# Reading a minibinder's interface with a bacterial phosphatase-domain protein

The target is a protein from Pseudomonadota bacteria that contains a tyrosine-specific protein phosphatase domain. The site of interest combines a helical patch with loops bearing aromatic, aliphatic and positively charged side chains.

The target sequence, which may be one domain of the full protein: MRTQSRRTAGDILYNFHWVVPGEAARAMQAWAGGVERFLKRRGIRAIINLRGRNDDLSWWKKETALAQRNGIAHLDAMLDSRKLPTREMLVRLVEAFDEAPRPFMLKCSGGQDRTSFAAALYLVHRGGWTAMDAARRQFARFPYLHFPKRHQRWLKPFLEFAAEDAKGAPLAAWVRDRYTPERAKVWLDAHGMAGSYKAIFSKPTRSPFQW

The starting design, a minibinder of 64 residues: MTKLEKEIKETELAIAALKAIIDELEKIIKNEGADPALEKQYKQLTEYYNEQKKLLKKLKKKSQ

Folding the sequences together gives this model.
């Protein structure tokens, strides 16, 4: 198994980190020249795009074309860093975790907020609730550069809600059978975090980020 | 290490990581010019950098 070596300029530029060496990685939106070489040198076989499908936007078209011509699977699993996810959004995310050829790369715009959330959930999906310490570390200011704004402050506490509400069920089963965004809202409000999210996701809106 | 000392250290590390990315972006912009996506990312990272510098100043005052 290849161990992670010293960080390159490319790793720094894209906020790239292994979540699980050789299996799962995290990064920001790939937009600079040389991104094909960057992905190939790291053996990336899939991109899980947390910005969601965006047929009309140049960044999505460029990313999917790049993936297609390089034999990299491209999977859309939208999240909104300011809104509590629907059951359907989390079901899709877990499906993407299972579908993606390894190693896969999770990404959003900056590789900081939605990517921290998805990486944390992947670790719990992969390793069960005993992986919670590793999952919490995915929200660190160093090295992942997670600097949550007011309405992004729900992202990390969501892990604590999930662990408590799941009552020992595996993440996939909990998401499918028990999770609702209303349950998350009730838990966050009861813990003094009513101001930590903007709303429950309910509108068919595209990602708020432009790339 | 105390809780405050750990917070200061983490903030210093975050500042250094932000600066490293900003420096790489500046090289690209200088050599190839900026497009709107690069410029937007550069502004966002600079904002975080400035916010963390302010936080570090506040944390160091608390340690006096």
């Amino acid at each position: 198994m290849r161990t992670q070596s010293r960080r390159t300029a490319g790793d720094i530029l894209y906020n790239f980190h292994w979540v699980v060496p050789g299996e799962a990685a995290r990064a920001m939106q790939a937009w600079a020249g040389g991104v094909e070489r960057f992905l190939k040198r790291r053996g990336i076989r899939a991109i899980i795009n947390l910005r969601g499908r965006n047929d009309d936007l140049s960044w999505w078209k460029k990313e999917t074309a790049l993936a297609q011509r390089n034999g990299i699977a491209h999977l859309d699993a939208m999240l909104d860093s300011r809104k509590l996810p629907t059951r359907e959004m989390l079901v899709r995310l877990v499906e993407a975790f299972d579908e993606a050829p390894r190693p896969f790369m999770l990404k959003c715009s900056g590789g900081q907020d939605r990517t921290s959330f998805a990486a944390a959930l992947y670790l719990v999906h992969r390793g069960g609730w005993t992986a919670m310490d590793a999952a919490r570390r995915q929200f660190a200011r160093f090295p992942y550069l997670h600097f949550p704004k007011r309405h992004q402050r729900w992202l990390k506490p969501f892990l604590e809600f999930a662990a408590e509400d799941a009552k020992g069920a595996p993440l996939a089963a909990w998401v499918r059978d028990r999770y609702t965004p209303e349950r998350a809202k009730v838990w966050l409000d009861a813990h003094g975090m009513a101001g930590s999210y903007k709303a429950i996701f309910s509108k068919p809106t595209r990602s708020p980020f432009q790339w | 290490m105390t809780k405050l000392e750990k917070e200061i250290k983490e903030t210093e590390l975050a500042i250094a990581a932000l600066k490293a990315i900003i420096d790489e972006l500046e090289k690209i912009i200088k050599n190839e010019g900026a497009d709107p996506a690069l410029e937007k990312q550069y502004k966002q990272l600079t904002e975080y950098y400035n916010e963390q510098k302010k936080l570090l100043k506040k944390l160091k005052k608390k340690s006096q």

The binder meets the site with two helices. The first runs from the target's Arg141 and Phe142, past Leu145 and Phe147, to Ile12 and Leu13. The second faces target residues including Met28, Trp31, Phe147 and Lys149.

Nothing here is measured in a lab: every structure and outcome is a computed prediction. In each trial, a script makes one or more substitutions in the running best, and the variant is compared with that design.

## 1. Ile28Val

Could Ile28Val give the binder a tighter hold on the target? Yes, the predicted hold is much tighter. On helix 1, the binder's Ile28 rests against the target's Leu13. Valine, one carbon smaller, keeps that contact and also meets the target's Ala32.

Nearby, the binder's Ile21 gains contact with the target's Leu13 and Leu145, and its Glu24 reaches the target's Ile12, although its Glu10 loses a hydrogen bond to the backbone of the target's Arg141. The smaller side chain may let the helix settle more comfortably. This variant becomes the running best.

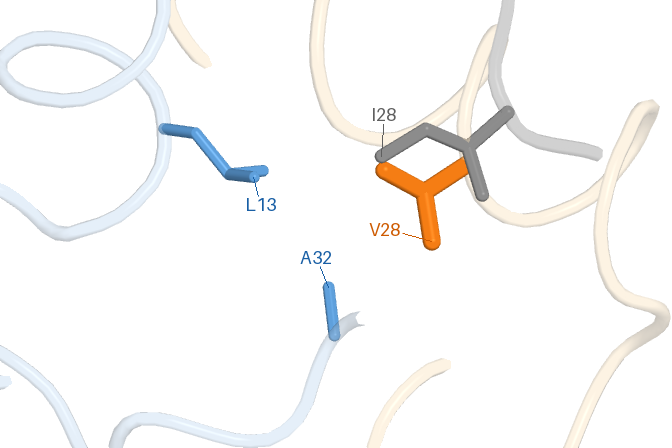
Ile28Val beside the target's Leu13 and Ala32, with the old side chain in gray, the new one in orange and target residues in blue. Here and below, any dashes link polar atoms that lie close in one sampled model; the description keeps to bonds found in a majority of the models.

## 2. Tyr48Trp

Would Tyr48Trp make the design bind any differently from the running best? No, predicted binding is essentially the same. Tyr48, on the binder's helix 2, lies against the target's Phe147 and Lys149. Tryptophan keeps Phe147 but trades Lys149 for Gln112, while the binder's Gln41 loses its hydrogen bond to that glutamine. Gains and losses along helix 1 also seem to balance, and tyrosine stays.

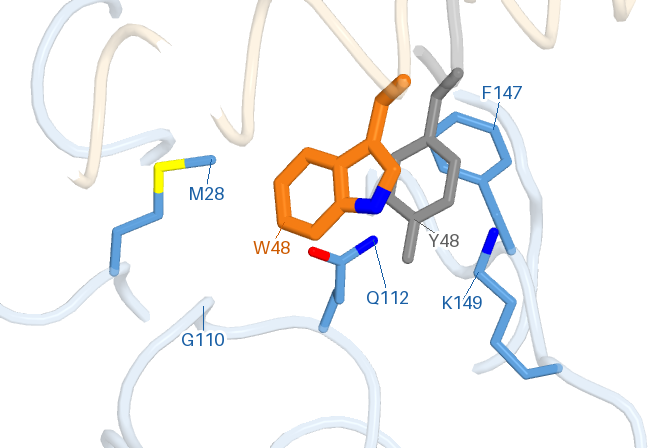
Tyr48Trp among the target's Gln112, Phe147 and Lys149.

## 3. Leu38Ile

What's the binding verdict on Leu38Ile? The prediction is indifferent, with no real change. Both isomers lean on the target's Trp31 from helix 2, suggesting that this broad ring accepts either branching pattern. The running best keeps leucine.

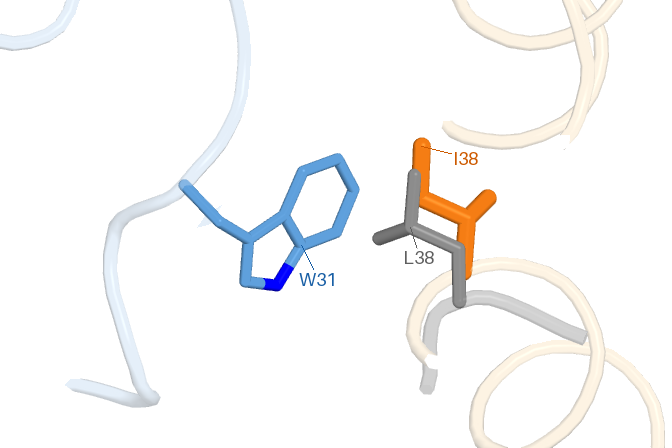
Leu38Ile next to the target's Trp31.

## 4. Gln44Arg

Does the Gln44Arg variant outperform the running best at binding? No, they are predicted to perform alike. Gln44, on the binder's helix 2, only grazes the target's Gln112, and arginine finds no lasting partner. There appears to be little to lose or gain, and the substitution is set aside.

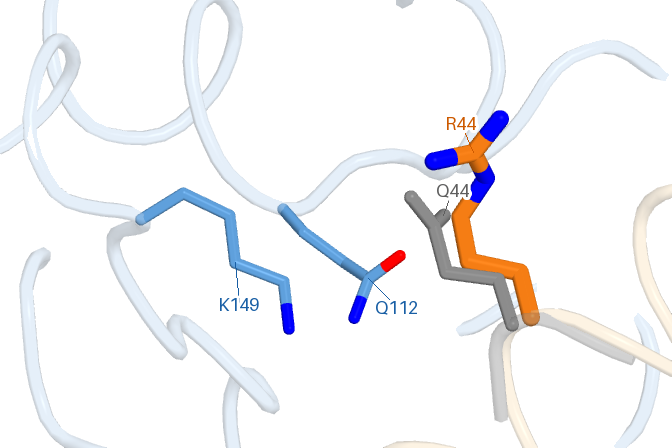
Gln44Arg with the target's Gln112 and Lys149.

## 5. Leu18Tyr, Ile21Phe and Tyr48Gln

Could Leu18Tyr, Ile21Phe and Tyr48Gln together tighten the binder's hold? No, the computed hold is far looser. In the running best, the binder's Leu18 sits against the target's Leu145 and Phe147, its Ile21 against Ile12, Leu13 and Leu145, and its Tyr48 against Phe147 and Lys149.

The variant cannot be placed reliably on the target, so its contacts are unknown. The new rings on helix 1 may crowd the hydrophobic surface, but no single substitution can take the blame. None is kept.

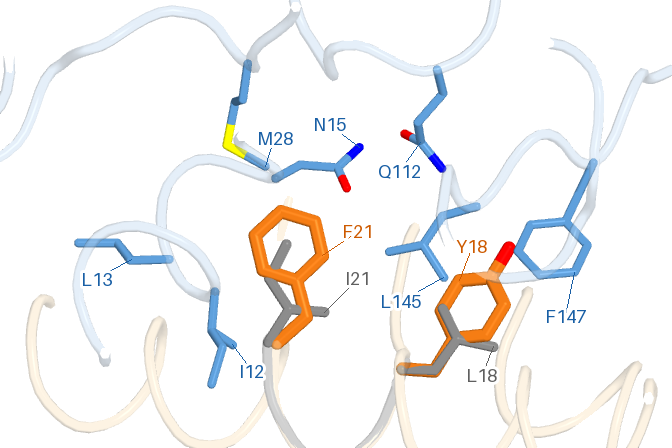
Ile21Phe and Leu18Tyr, laid onto the earlier design's pose, with the target's Ile12, Leu13, Leu145 and Phe147.

## 6. Gln41Asp

Would Gln41Asp change how well the design binds? Yes, it is predicted to bind much more weakly. From helix 2, the binder's Gln41 touches the target's Met28 and hydrogen-bonds to Gln112. Aspartate instead touches and hydrogen-bonds to the target's Trp31. The binder's Ile21 also loses the target's Leu13, and its Tyr48 loses Lys149.

The bond to Gln112 disappears harmlessly in trial 2, so likelier causes are the lost Met28 contact or the cost of partly burying a negative charge. Glutamine stays.

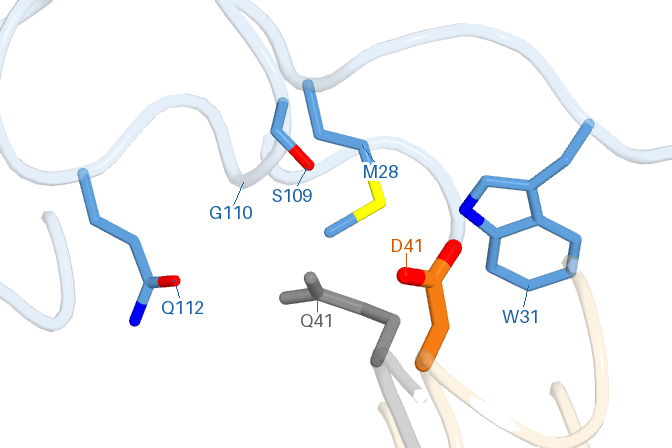
Gln41Asp among the target's Met28, Trp31 and Gln112.

## 7. Glu10Trp

What's the verdict on Glu10Trp? It is unfavorable, with much weaker predicted binding. Glu10, early in the binder's helix 1, lies along the target's Arg141 and forms a salt bridge with it. With tryptophan there, no dependable arrangement of the complex emerges. The missing charge, the added bulk or both could be responsible, and the variant is dropped.

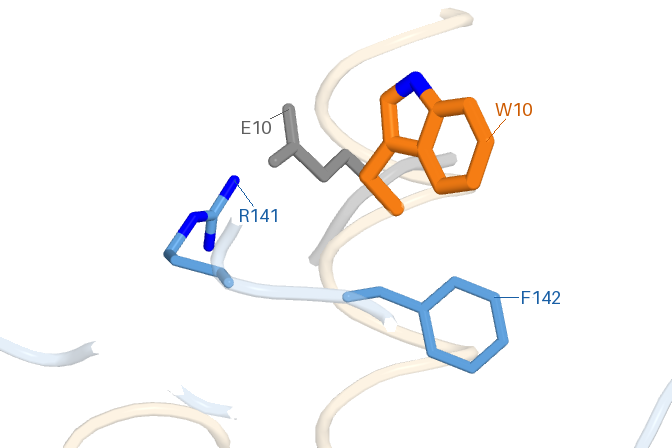
Glu10Trp beside the target's Arg141 and Phe142.

## 8. Leu18His

Does the Leu18His variant outperform the running best? No, its modelled binding falls far short. The binder's Leu18 nestles against the target's Leu145 and Phe147, whereas histidine leaves the binder's position uncertain. A flat, polar ring probably suits these greasy neighbors poorly. Because this substitution comes alone, it points to position 18 itself as sensitive. Leucine stays.

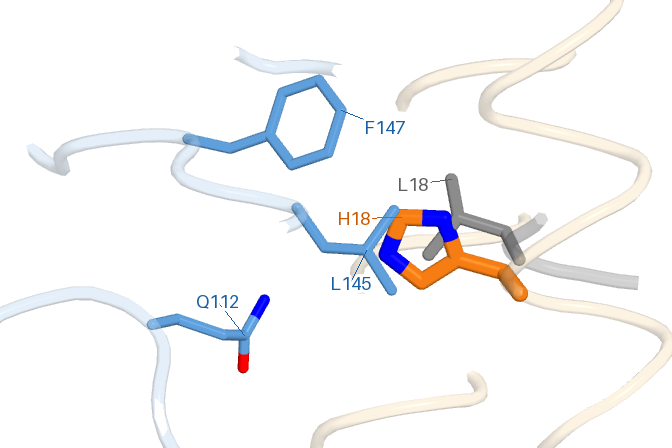
Leu18His with the target's Gln112, Leu145 and Phe147.

## 9. Leu18Phe, Tyr48Val and Gln52Asp

Could Leu18Phe, Tyr48Val and Gln52Asp give a tighter hold? No, the expected hold is far looser. The original residues converge on the target's Phe147 from both helices, and the binder's Gln52 also hydrogen-bonds to the target's Arg141. The variant yields no trustworthy placement and is discarded.

Its failure fits a dislike of rings at position 18, but the shorter side chains at 48 and 52 could equally leave Phe147 poorly covered.

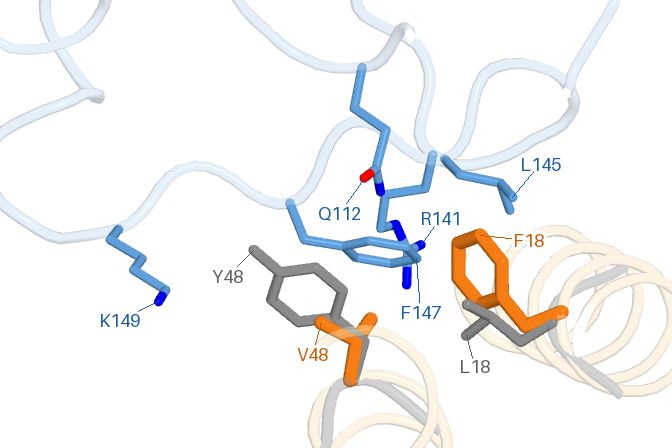
Leu18Phe and Tyr48Val, laid onto the earlier design's pose, with the target's Arg141, Leu145, Phe147 and Lys149.

## 10. Ile21Ala

Would Ile21Ala leave the design binding any differently? Yes, it is predicted to bind more strongly. On helix 1, the binder's Ile21 presses against the target's Ile12, Leu13 and Leu145, while alanine only brushes Ile12 and Leu145. The binder's Glu10 also loses its packing against the target's Arg141.

These losses don't explain the gain. One possibility is that isoleucine is a little too large here and trimming it relieves strain. Ala21 joins Val28 in the running best.

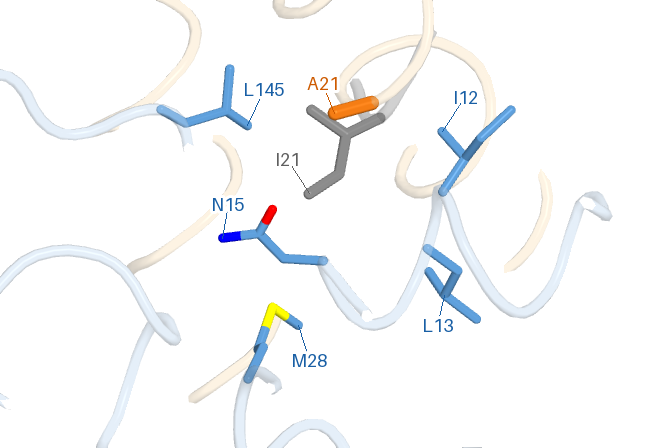
Ile21Ala facing the target's Ile12, Leu13 and Leu145.

## 11. Ala37Glu, Gln44Arg and Tyr48Gln

What's the binding verdict on Ala37Glu, Gln44Arg and Tyr48Gln together? It is favorable, with stronger computed binding. All three lie on the binder's helix 2. Ala37 has no regular partner, but glutamate reaches the target's Trp31 and Trp59 and forms a salt bridge with Arg51. Position 44 moves its hydrogen bond from the target's Gln112 to Ser109. The binder's new Gln48 bonds to Gln112, keeps contact with Phe147 and lets go of Lys149.

There are possible costs: the binder's Gln41 loses its bond to Gln112, and its Lys40 ends up near the target's similarly charged Arg51. The new salt bridge is an appealing explanation, especially as Gln44Arg alone is neutral in trial 4, but Ala37Glu is not isolated here. All three are carried forward.

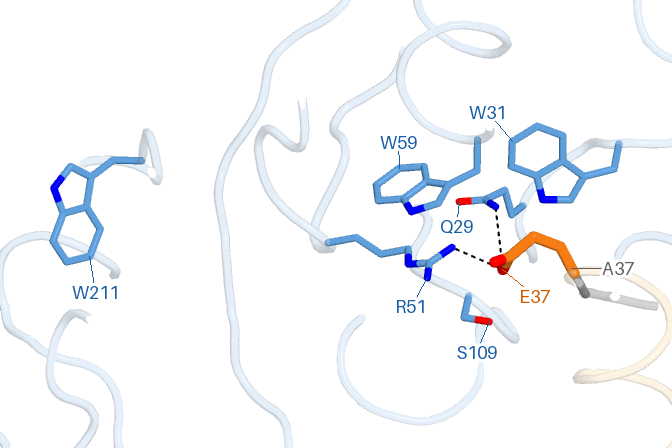
Ala37Glu among the target's Trp31, Arg51 and Trp59.

## 12. Leu25Ile, Val28Met and Leu45Gln

Does a variant with Leu25Ile, Val28Met and Leu45Gln outperform the running best? No, their predicted binding is alike. On helix 1, isoleucine at 25 makes less contact with the target's Leu13 than leucine does, while methionine at 28 keeps valine's partners, Leu13 and Ala32. Position 45, on helix 2, only skims the target either way.

The binder's Ala14 gains the target's Arg141, and its Glu32 loses Ala32. These changes may be minor or may offset each other, and none is adopted.

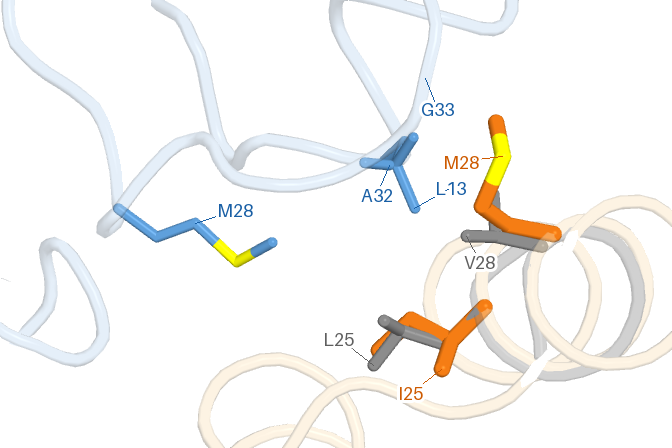
Val28Met and Leu25Ile with the target's Leu13, Met28, Ala32 and Gly33.

## 13. Glu7Ala

Could Glu7Ala tighten the hold on the target? No, the modelled hold stays similar. Near the start of helix 1, the binder's Glu7 forms a salt bridge with the target's Arg141, which alanine scarcely reaches. The bridge seems dispensable, perhaps because the binder's Glu10 already pairs with that arginine. Glu7 remains.

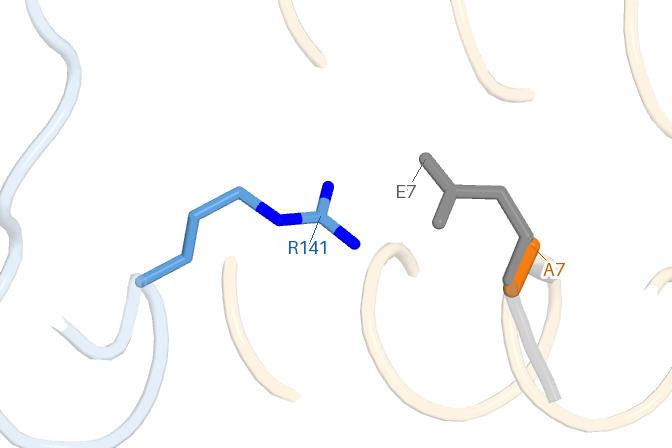
Glu7Ala beside the target's Arg141.

## 14. Thr11Trp

Would Thr11Trp make any difference to binding? No, essentially none is predicted. On helix 1, the binder's Thr11 hydrogen-bonds to the target's Arg141, and tryptophan lies against the arginine instead. The binder's Gln52 loses its bond to Arg141, while its Glu10 gains bonds to the target's backbone at Arg141 and Phe142. The exchange looks even, and threonine stays.

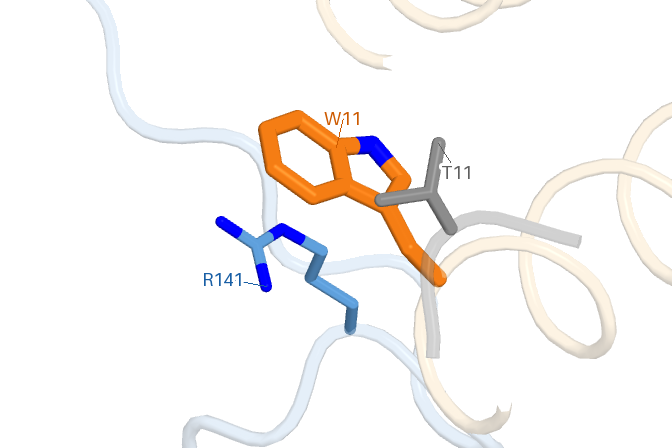
Thr11Trp next to the target's Arg141.

## 15. Glu32Gly

What's the verdict on Glu32Gly? It is indifferent, with no real change in expected binding. At the end of helix 1, the binder's Glu32 touches the target's Ala32 and hydrogen-bonds to the backbone of Gly33. Glycine gives up these contacts, which may be worth little at an edge where water competes for them. The running best is unchanged.

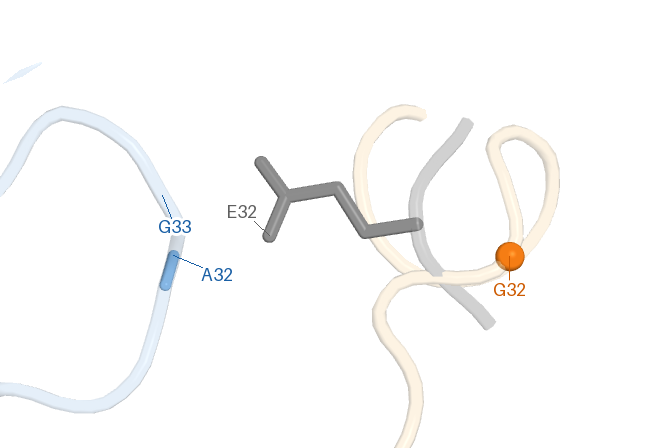
Glu32Gly near the target's Ala32 and Gly33.

## 16. Glu24Gln

Does the Glu24Gln variant outperform the running best at binding? No, the prediction puts them level. Either side chain reaches from helix 1 to the target's Ala9, Ile12 and Leu13. These partners are nonpolar, so shape probably matters more than charge. Glutamate stays.

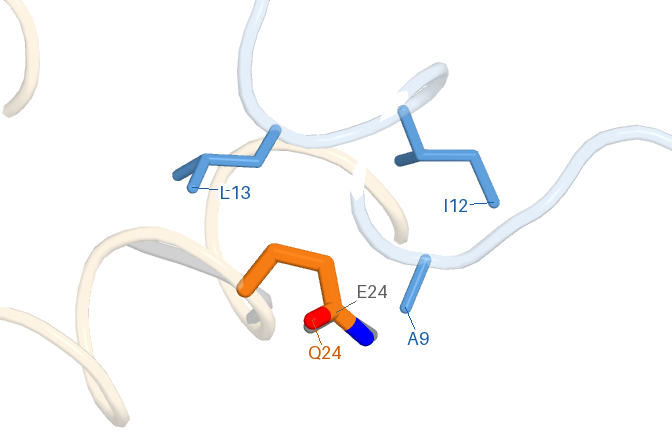
Glu24Gln with the target's Ala9, Ile12 and Leu13.

## What this target wants from a binder

The overall best design comes from trial 11. It carries Ile21Ala, Ile28Val, Ala37Glu, Gln44Arg and Tyr48Gln, has a confidently modelled interface, and is predicted to bind far better than the start.

Its sequence: MTKLEKEIKETELAIAALKAAIDELEKVIKNEGADPELEKQYKRLTEQYNEQKKLLKKLKKKSQ

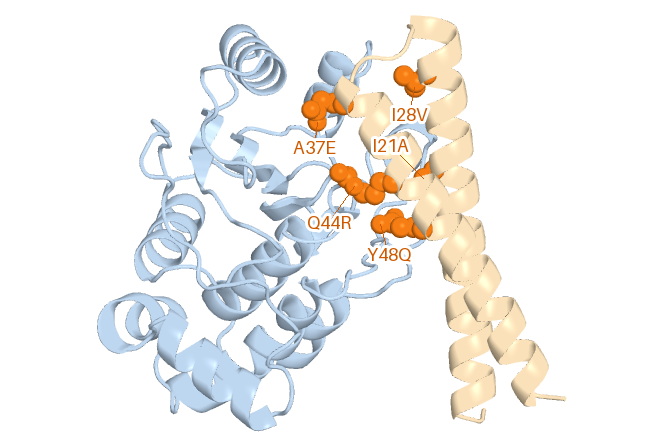
The final complex, with the target in pale blue, the binder in pale orange and side chains that differ from the start as orange spheres.

On helix 1, the predictions favor glutamate at binder position 10, paired with the target's Arg141, and leucine at 18, against its Leu145 and Phe147. Near the target's Ile12 and Leu13, they prefer alanine at 21 and valine at 28 to isoleucine. Size alone may not explain position 28, since methionine is tolerated alongside other substitutions.

On helix 2, they favor neutral glutamine at 41, beside the target's Met28. They also favor the binder's Glu37, Arg44 and Gln48 as a set, making polar contacts with the target's Arg51, Ser109 and Gln112. The tested changes at binder positions 7, 11, 24, 32 and 38 matter little.

The predictions argue against tryptophan at 10, aspartate at 41 and histidine at 18, and possibly other rings at 18, though those appear only in combinations. Overall, they seem to favor side chains that fit comfortably over those that simply touch more of the target.